Interviewer: What surface of the target does this binder cover?

Designer: The target is a plasmid stabilization protein from Candidatus Uhrbacteria, possibly just one domain of it. The binder, a nanobody, covers a largely hydrophobic helical face and the edge of a neighbouring strand. All structures and changes in binding here are computed predictions, not measurements.

Interviewer: The target sequence is MASRLAVAPLALRDTLAIARYIARDNPDAAVSFITALETTGHALAEMSEMGRRLAFQHPALHNVRHMRVSRAFSAYLIFYRPVHKGVEMIRVLHGARDFPSLFKTER

The starting nanobody is QVKLEESGGGLVQAGGSLRLSCAASERISNPLTMAWFRQAPGAEREFVAVIFWSGGSTYYADSVKGRFTISRDNAKVTVYLQMNNLKREDTAVYFCAVFSLSIEGGYYTFSRYWGQGTQVTVSS

Computed backbone of the complex, before any changes:
């Protein structure tokens, strides 16, 4: 039985925005990015512990993990959480972003 | 059970034209991108063209830019590749791929469909 790879609306929007951005200069890479993202997502669905935990104190985000996209796209991170028999991608972001600020709660 | 079927391939003289079609066996809802790839004998599969369904933006490999046009049918999920001024190096099996969004068990997910390929042979 195949593990579930669910995609939240923001993760879909992230994916399309990144793919369009890449396509402006390298359309082959844009199609490859979508493939790499899907492949990495399915690997996470099979082994949800592969990614690193986010050290947040916010209850809604405590189960969030992240993992680099495979192959040539390791500058991008999949943010995800476990769900029944799989994972849900919640965001896809470039690794140069300030992740603590994007998910930060009051400290 | 969605399947993609390419058609329109065949033998054509250099300088000629062909139009490839890729149709789904049943409706694909929410397509995101549709693309063509090709594979010549003894070579790795290479990208040819892609269309982003929303907005209709199109992009091409450098080797086909200006000669090939990817397009789609708004009424159904069908993608076309118009190939003009064909060259011997365009000889290959051409594959289409559709990347879509589907709903399974209350969740959105990615679905990818591939065709079986159609042969294009360009003679001198």
């Amino acid at each position: 039985m195949a593990s579930r790879l669910a995609v939240a609306p923001l993760a879909l929007r992230d994916t399309l925005a990144i793919a369009r951005y890449i396509a402006r200069d390298n359309p082959d890479a844009a199609v490859s990015f979508i493939t790499a993202l899907e492949t990495t997502g399915h690997a996470l669905a099979e082994m949800s512990e592969m990614g690193r935990r986010l050290a947040f104190q916010h209850p809604a985000l405590h189960n969030v993990r992240h993992m680099r996209v495979s192959r040539a796209f390791s500058a991008y991170l999949i943010f995800y959480r476990p769900v029944h028999k799989g994972v849900e991608m919640i965001r896809v972001l470039h690794g140069a972003r300030d992740f603590p600020s994007l998910f930060k709660t009051e400290r | 059970q969605v399947k993609l079927e390419e058609s329109g391939g065949g033998l054509v003289q250099a300088g000629g034209s062909l139009r490839l079609s890729c149709a789904a066996s049943e409706r694909i809802s929410n397509p995101l991108t549709m693309a063509w790839f090709r594979q010549a004998p003894g070579a790795e599969r290479e990208f040819v063209a892609v269309i982003f369904w929303s907005g209709g933006s199109t992009y091409y490999a450098d080797s086909v830019k200006g000669r090939f046009t990817i397009s789609r049918d708004n009424a159904k999920v069908t993608v076309y590749l118009q190939m003009n001024n064909l060259k011997r190096e365009d000889t290959a099996v051409y594959f289409c791929a559709v990347f879509s969004l589907s709903i399974e068990g209350g969740y959105y997910t990615f679905s990818r469909y591939w065709g079986q390929g159609t042969q294009v042979t360009v003679s001198s």

With each chain numbered sequentially, rather than by an antibody scheme, how do they meet?

Designer: The binder's CDR2 and nearby framework lie over the target's Ala19 to Val31. CDR1 touches the target's Leu12 and Leu16, while CDR3 reaches both the helices and the strand from Arg4 to Val7.

Interviewer: The first candidate carries S54E and S111A. Ser54 in CDR2 makes a backbone hydrogen bond to the target's Arg20, and Ser111 in CDR3 has no steady contact. True or false: it is predicted to bind less tightly than the starting design.

Designer: False; it is predicted to bind more tightly and becomes the running best. Glu54 keeps the backbone bond, and Ala111 makes no lasting contact. A negative charge near Arg20 may help, but neither mutation can be credited alone.

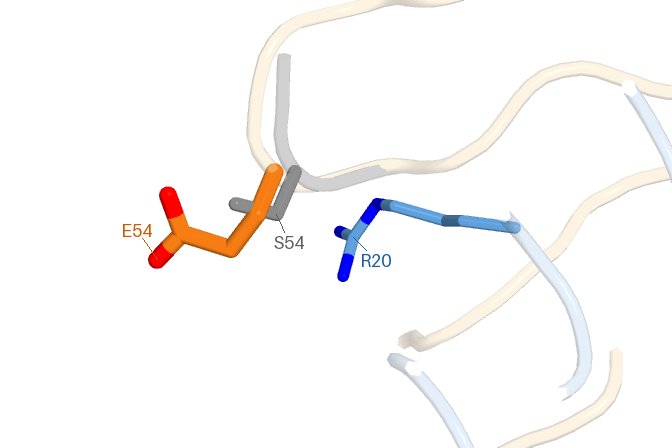
S54E beside the target's Arg20, with the old side chain gray, the new one orange and target residues blue. The close-ups each come from a single predicted structure, whose polar contacts are dashed; the discussion ignores those that don't recur across predictions.

Interviewer: Take V50A, Y108W and R112F. Val50 in CDR2 rests on the target's Val31. In CDR3, Tyr108 pairs backbones with the target's Val7, and Arg112 has a hydrogen bond to its Thr35 and a salt bridge to its Glu38. Would this candidate be expected to outcompete the running best?

Designer: No, it would plausibly lose by a wide margin, and no reliable pose emerges. Alanine offers less packing and phenylalanine cannot replace arginine's polar bonds, so there are several possible causes.

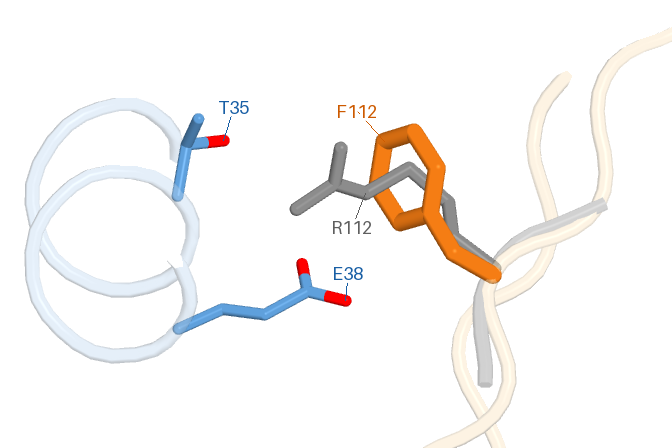
R112F laid onto the earlier design's pose, with the target's Thr35 and Glu38.

Interviewer: Now Y59L, Y107S and Y108I. Tyr59 in CDR2 covers the target's Ala23, Arg24 and Pro27, Tyr107 in CDR3 lies against its Arg4 and Ala6, and Tyr108 pairs with its Val7. Do these reduce predicted affinity?

Designer: Yes, sharply, leaving the pose uncertain. Three rings disappear together, probably taking much packing surface with them.

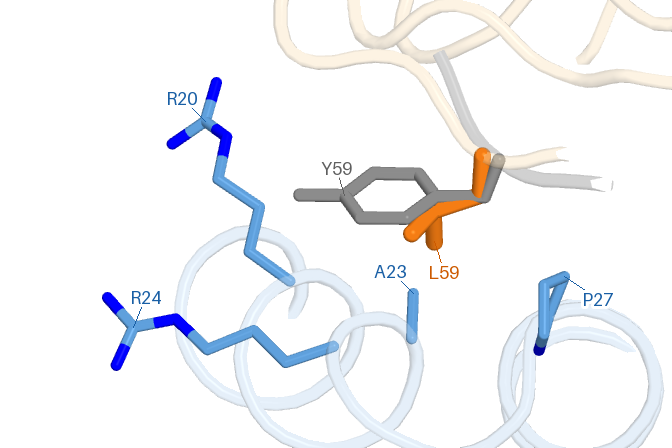
Y59L with the target's Arg20, Ala23, Arg24 and Pro27.

Interviewer: Consider F52V, F99S and Y107N. Phe52 in CDR2 sits on the target's Ala19, Arg20 and Ala23, Phe99 in CDR3 on its Ile34, and Tyr107 on its Arg4 and Ala6. Would this candidate be expected to bind less well than the running best?

Designer: Yes, far weaker binding is predicted, with no dependable placement. Smaller side chains may leave gaps at three separate patches.

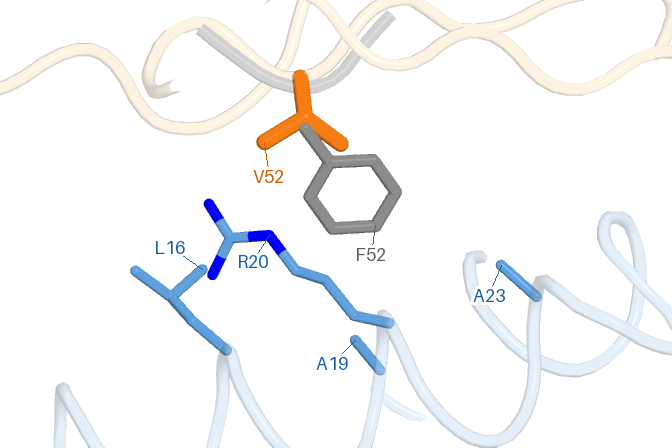
F52V laid onto the earlier design's pose, with the target's Leu16, Ala19, Arg20 and Ala23.

Interviewer: Y107I alone replaces the ring on the target's Arg4 and Ala6. True or false: this candidate is predicted to bind less tightly than the running best.

Designer: True, much less tightly in the prediction, and its pose is unresolved. Being hydrophobic is apparently not enough here. Branched isoleucine probably cannot match tyrosine's flat face against the strand.

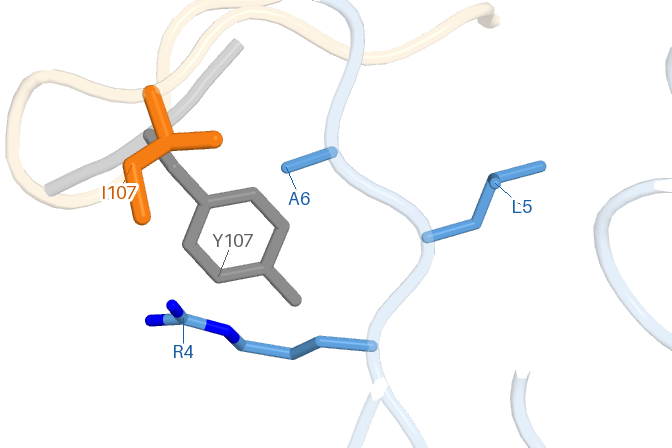
Y107I with the target's Arg4, Leu5 and Ala6.

Interviewer: Y107Q changes that same tyrosine over the target's Arg4 and Ala6. Would it be expected to outcompete the running best?

Designer: No, it would plausibly lose, though less heavily than with isoleucine. Again the pose is uncertain. Glutamine can form hydrogen bonds, but presumably lacks the ring's packing area.

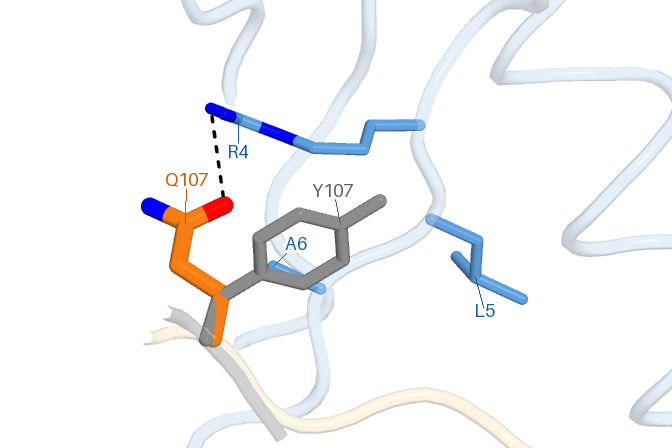
Y107Q with the target's Arg4, Leu5 and Ala6.

Interviewer: What about F99Y, Y107E and F110M, all in CDR3? Phe99 touches the target's Ile34, Tyr107 its Arg4 and Ala6, and Phe110 its Val7, Leu37, Glu38 and Met89. Do they reduce predicted affinity?

Designer: Yes, greatly, and no trustworthy pose remains. Losing Tyr107 could suffice, even with an acid introduced near Arg4. Flexible methionine may also fill Phe110's pocket poorly.

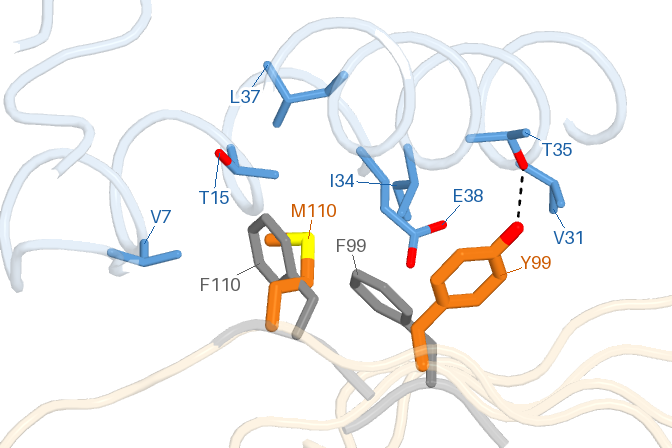
F110M and F99Y with the target's Val7, Thr15, Val31, Ile34, Thr35, Leu37 and Glu38.

Interviewer: Another candidate combines F52S, E54S and F99I. Phe52 covers the target's Ala19, Arg20 and Ala23, Glu54 has its backbone bond to Arg20, and Phe99 meets the target's Ile34. Would it be expected to bind less well than the running best?

Designer: Yes, weaker binding is predicted, without a clear pose. Serine probably leaves Phe52's patch exposed, though the other mutations may contribute. The running best still carries only S54E and S111A.

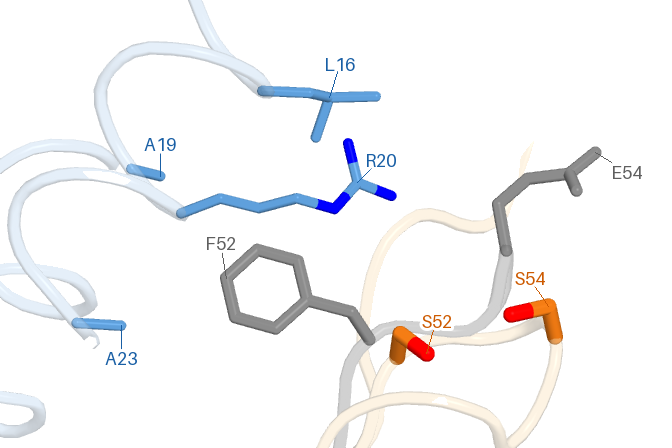
F52S and E54S laid onto the earlier design's pose, with the target's Leu16, Ala19, Arg20 and Ala23.

Interviewer: V50F replaces the valine resting on the target's Val31. True or false: it is predicted to bind less tightly than the running best.

Designer: False; tighter binding is predicted, and V50F is carried forward. Phe50 keeps Val31 and also reaches the target's Ala23, Pro27 and Ala30. Those small side chains seem to leave a hollow that the ring fills better than valine.

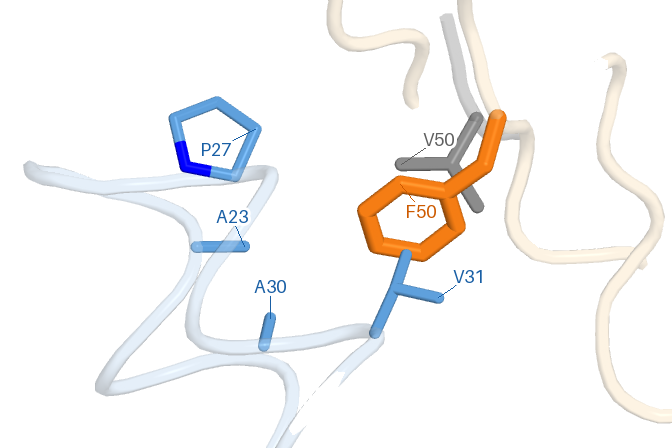
V50F with the target's Ala23, Pro27, Ala30 and Val31.

Interviewer: Then F99Q, I103R and R112S, in CDR3. Phe99 now touches the target's Ile34 and Glu38, Ile103 has no steady partner, and Arg112 forms a salt bridge with Glu38. Would this candidate be expected to outcompete the running best?

Designer: Yes, plausibly it would, so all three stay. Gln99 still lies against Ile34 and adds hydrogen bonds to the target's Thr35 and Val31 backbone. Ser112 hydrogen-bonds to Glu38, while Arg103 has no lasting contact. Elsewhere, the binder's Phe52 regains Ala23 and its Phe47 loses Val31. Glutamine may suit this partly polar spot, but the gain belongs to the group.

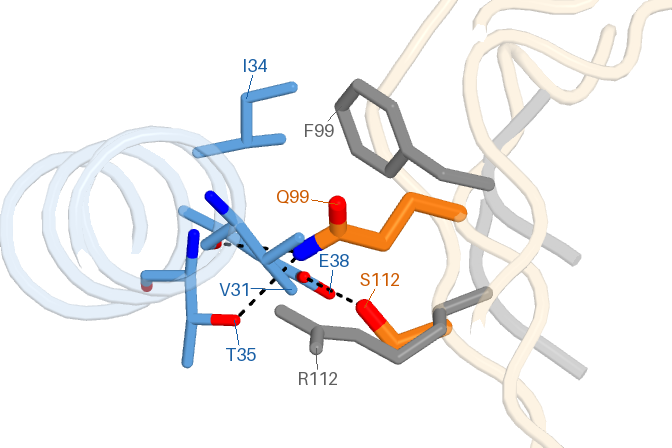
F99Q and R112S with the target's Val31, Ile34, Thr35 and Glu38.

Interviewer: N30I in CDR1 and S100A in CDR3 replace residues with no steady target contact. Do they reduce predicted affinity?

Designer: No, they are predicted to raise it, and both join the running best. Neither new residue steadily touches the target, so contacts don't explain the result. An effect on loop shape is only a guess.

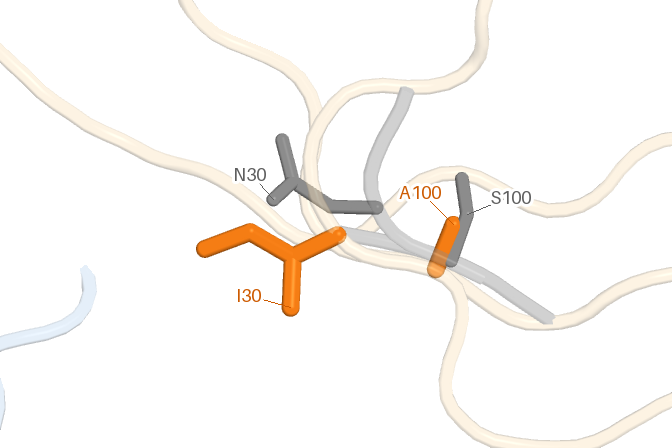
N30I and S100A, with no target residue close enough to be drawn.

Interviewer: Now Y107W and T109N. Tyr107 lies along the target's Arg4, Leu5 and Ala6, and Thr109 hydrogen-bonds to that leucine's backbone. Would this candidate be expected to bind less well than the running best?

Designer: Yes, much weaker binding is predicted. Trp107 keeps Arg4 and Ala6 but loses Leu5, while Asn109 retains the backbone bond and packs against Leu5. Such modest shifts hardly explain the drop. Tryptophan's bulk, or losing strand-favoring threonine, might strain the loop.

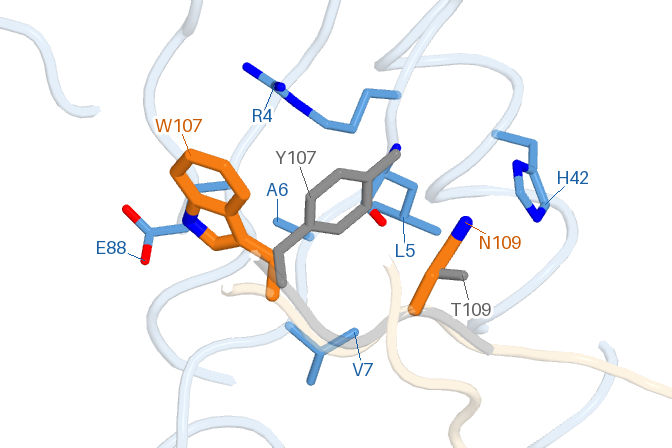
Y107W and T109N with the target's Arg4, Leu5, Ala6, Val7, His42 and Glu88.

Interviewer: Consider T33N and Y108W. Thr33 in CDR1 grazes the target's Ile34, and Tyr108 pairs backbones with its Val7. True or false: this candidate is predicted to bind less tightly than the running best.

Designer: True, it is predicted to bind less tightly. Trp108 keeps the pairing, and Asn33 brushes Val31 and Ile34. The binder's Gln99 gains packing on Val31 and its Phe110 on Ile34, but Phe50 loses Ala23 and Ala30. That loosening may be the cost, and either mutation could cause it.

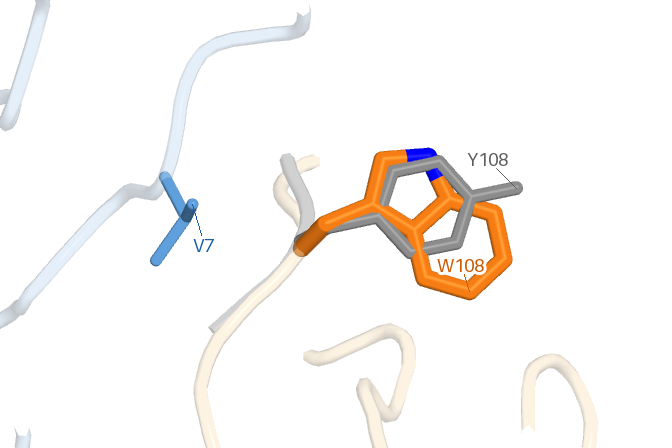
Y108W with the target's Val7.

Interviewer: S57D changes a CDR2 serine that only skims the target's Arg20. Would it be expected to outcompete the running best?

Designer: Plausibly not; they look evenly matched, so Ser57 stays. Asp57 does form a salt bridge with Arg20, but the cost of taking both charges out of water may cancel the benefit.

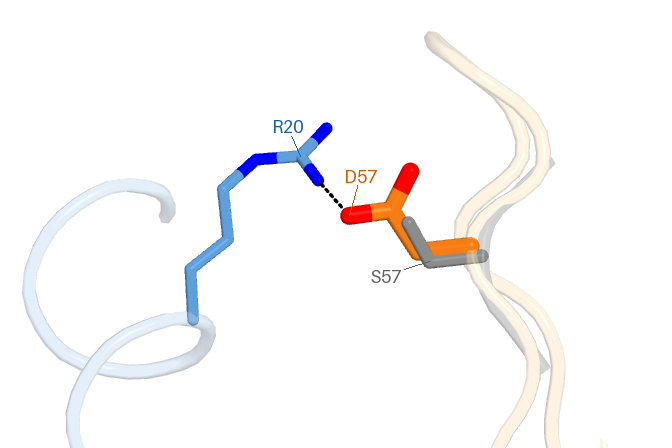
S57D with the target's Arg20.

Interviewer: Q99S replaces the glutamine that lies on the target's Ile34 and bonds to its Thr35 and Val31 backbone. Does it reduce predicted affinity?

Designer: Yes, it does, so Gln99 stays. Ser99 loses both hydrogen bonds and scarcely reaches Ile34. This position appears to need length as well as polarity.

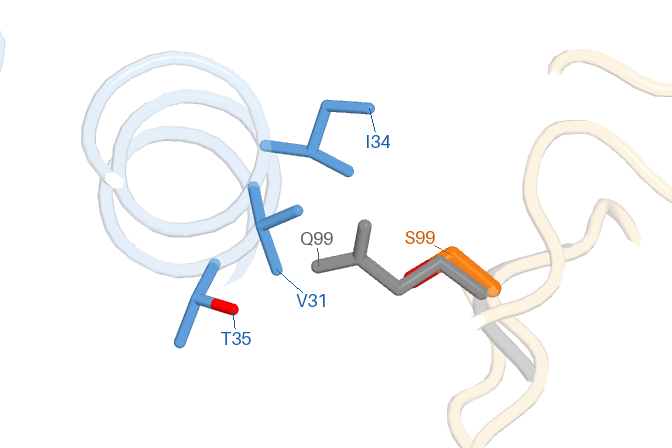
Q99S with the target's Val31, Ile34 and Thr35.

Interviewer: L32I changes the CDR1 leucine against the target's Leu12 and Leu16. Would it be expected to bind less well than the running best?

Designer: No, comparable binding is predicted, and Leu32 stays. Ile32 touches only Leu12. The binder's Glu54 gains a salt bridge to Arg20, while its Phe110 loses the target's Thr15. These small changes may offset one another.

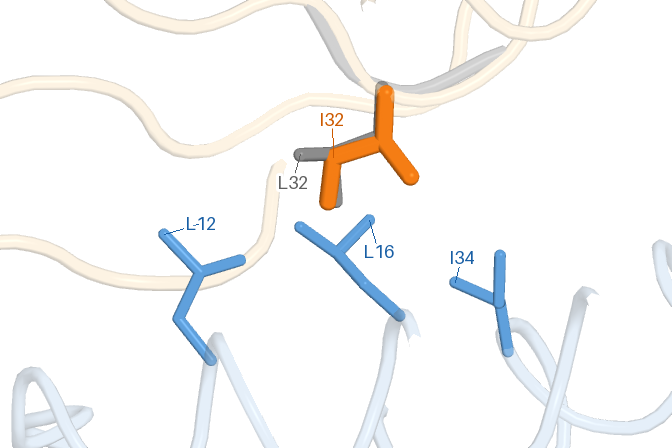
L32I with the target's Leu12, Leu16 and Ile34.

Interviewer: Which design comes out best overall?

Designer: The one carrying N30I, V50F, S54E, F99Q, S100A, I103R, S111A and R112S. It is predicted to bind far better than the start, with a confidently modelled interface.

Its sequence is QVKLEESGGGLVQAGGSLRLSCAASERISIPLTMAWFRQAPGAEREFVAFIFWEGGSTYYADSVKGRFTISRDNAKVTVYLQMNNLKREDTAVYFCAVQALSREGGYYTFASYWGQGTQVTVSS

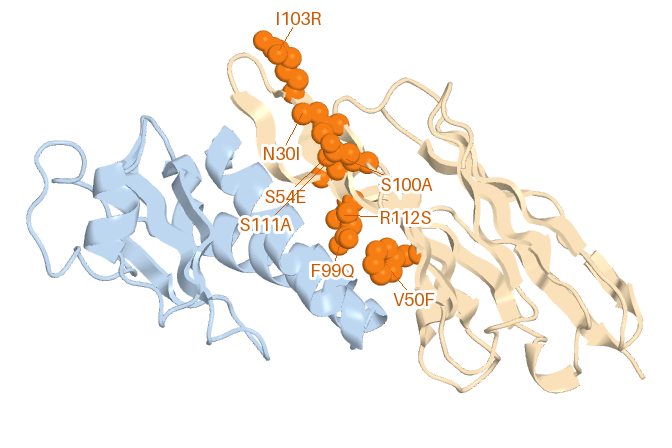
The whole final complex, with the target pale blue, the binder pale orange and side chains that differ from the start as orange spheres.

Interviewer: What does this target want from a binder?

Designer: The predictions favor aromatic cover over the helical patch from Ala19 to Val31. The binder's Phe50 is best supported, with Phe37, Phe47, Phe52 and Tyr59 around it. Leucine or isoleucine serves at binder position 32. At 99, glutamine's reach lets it pack on the target's Ile34 while hydrogen-bonding beside it.

Along the target's strand, they favor Tyr107, with Tyr108 and Thr109 bonding to the backbone. The binder's Phe110 nestles among the target's Val7, Leu37 and Met89, though it is never changed alone.

They argue against replacing Tyr107, shortening Gln99 to serine, or stripping several rings at once. Salt bridges appear less decisive: adding one to the target's Arg20 brings no predicted gain, and the best design meets its Glu38 with a serine hydrogen bond.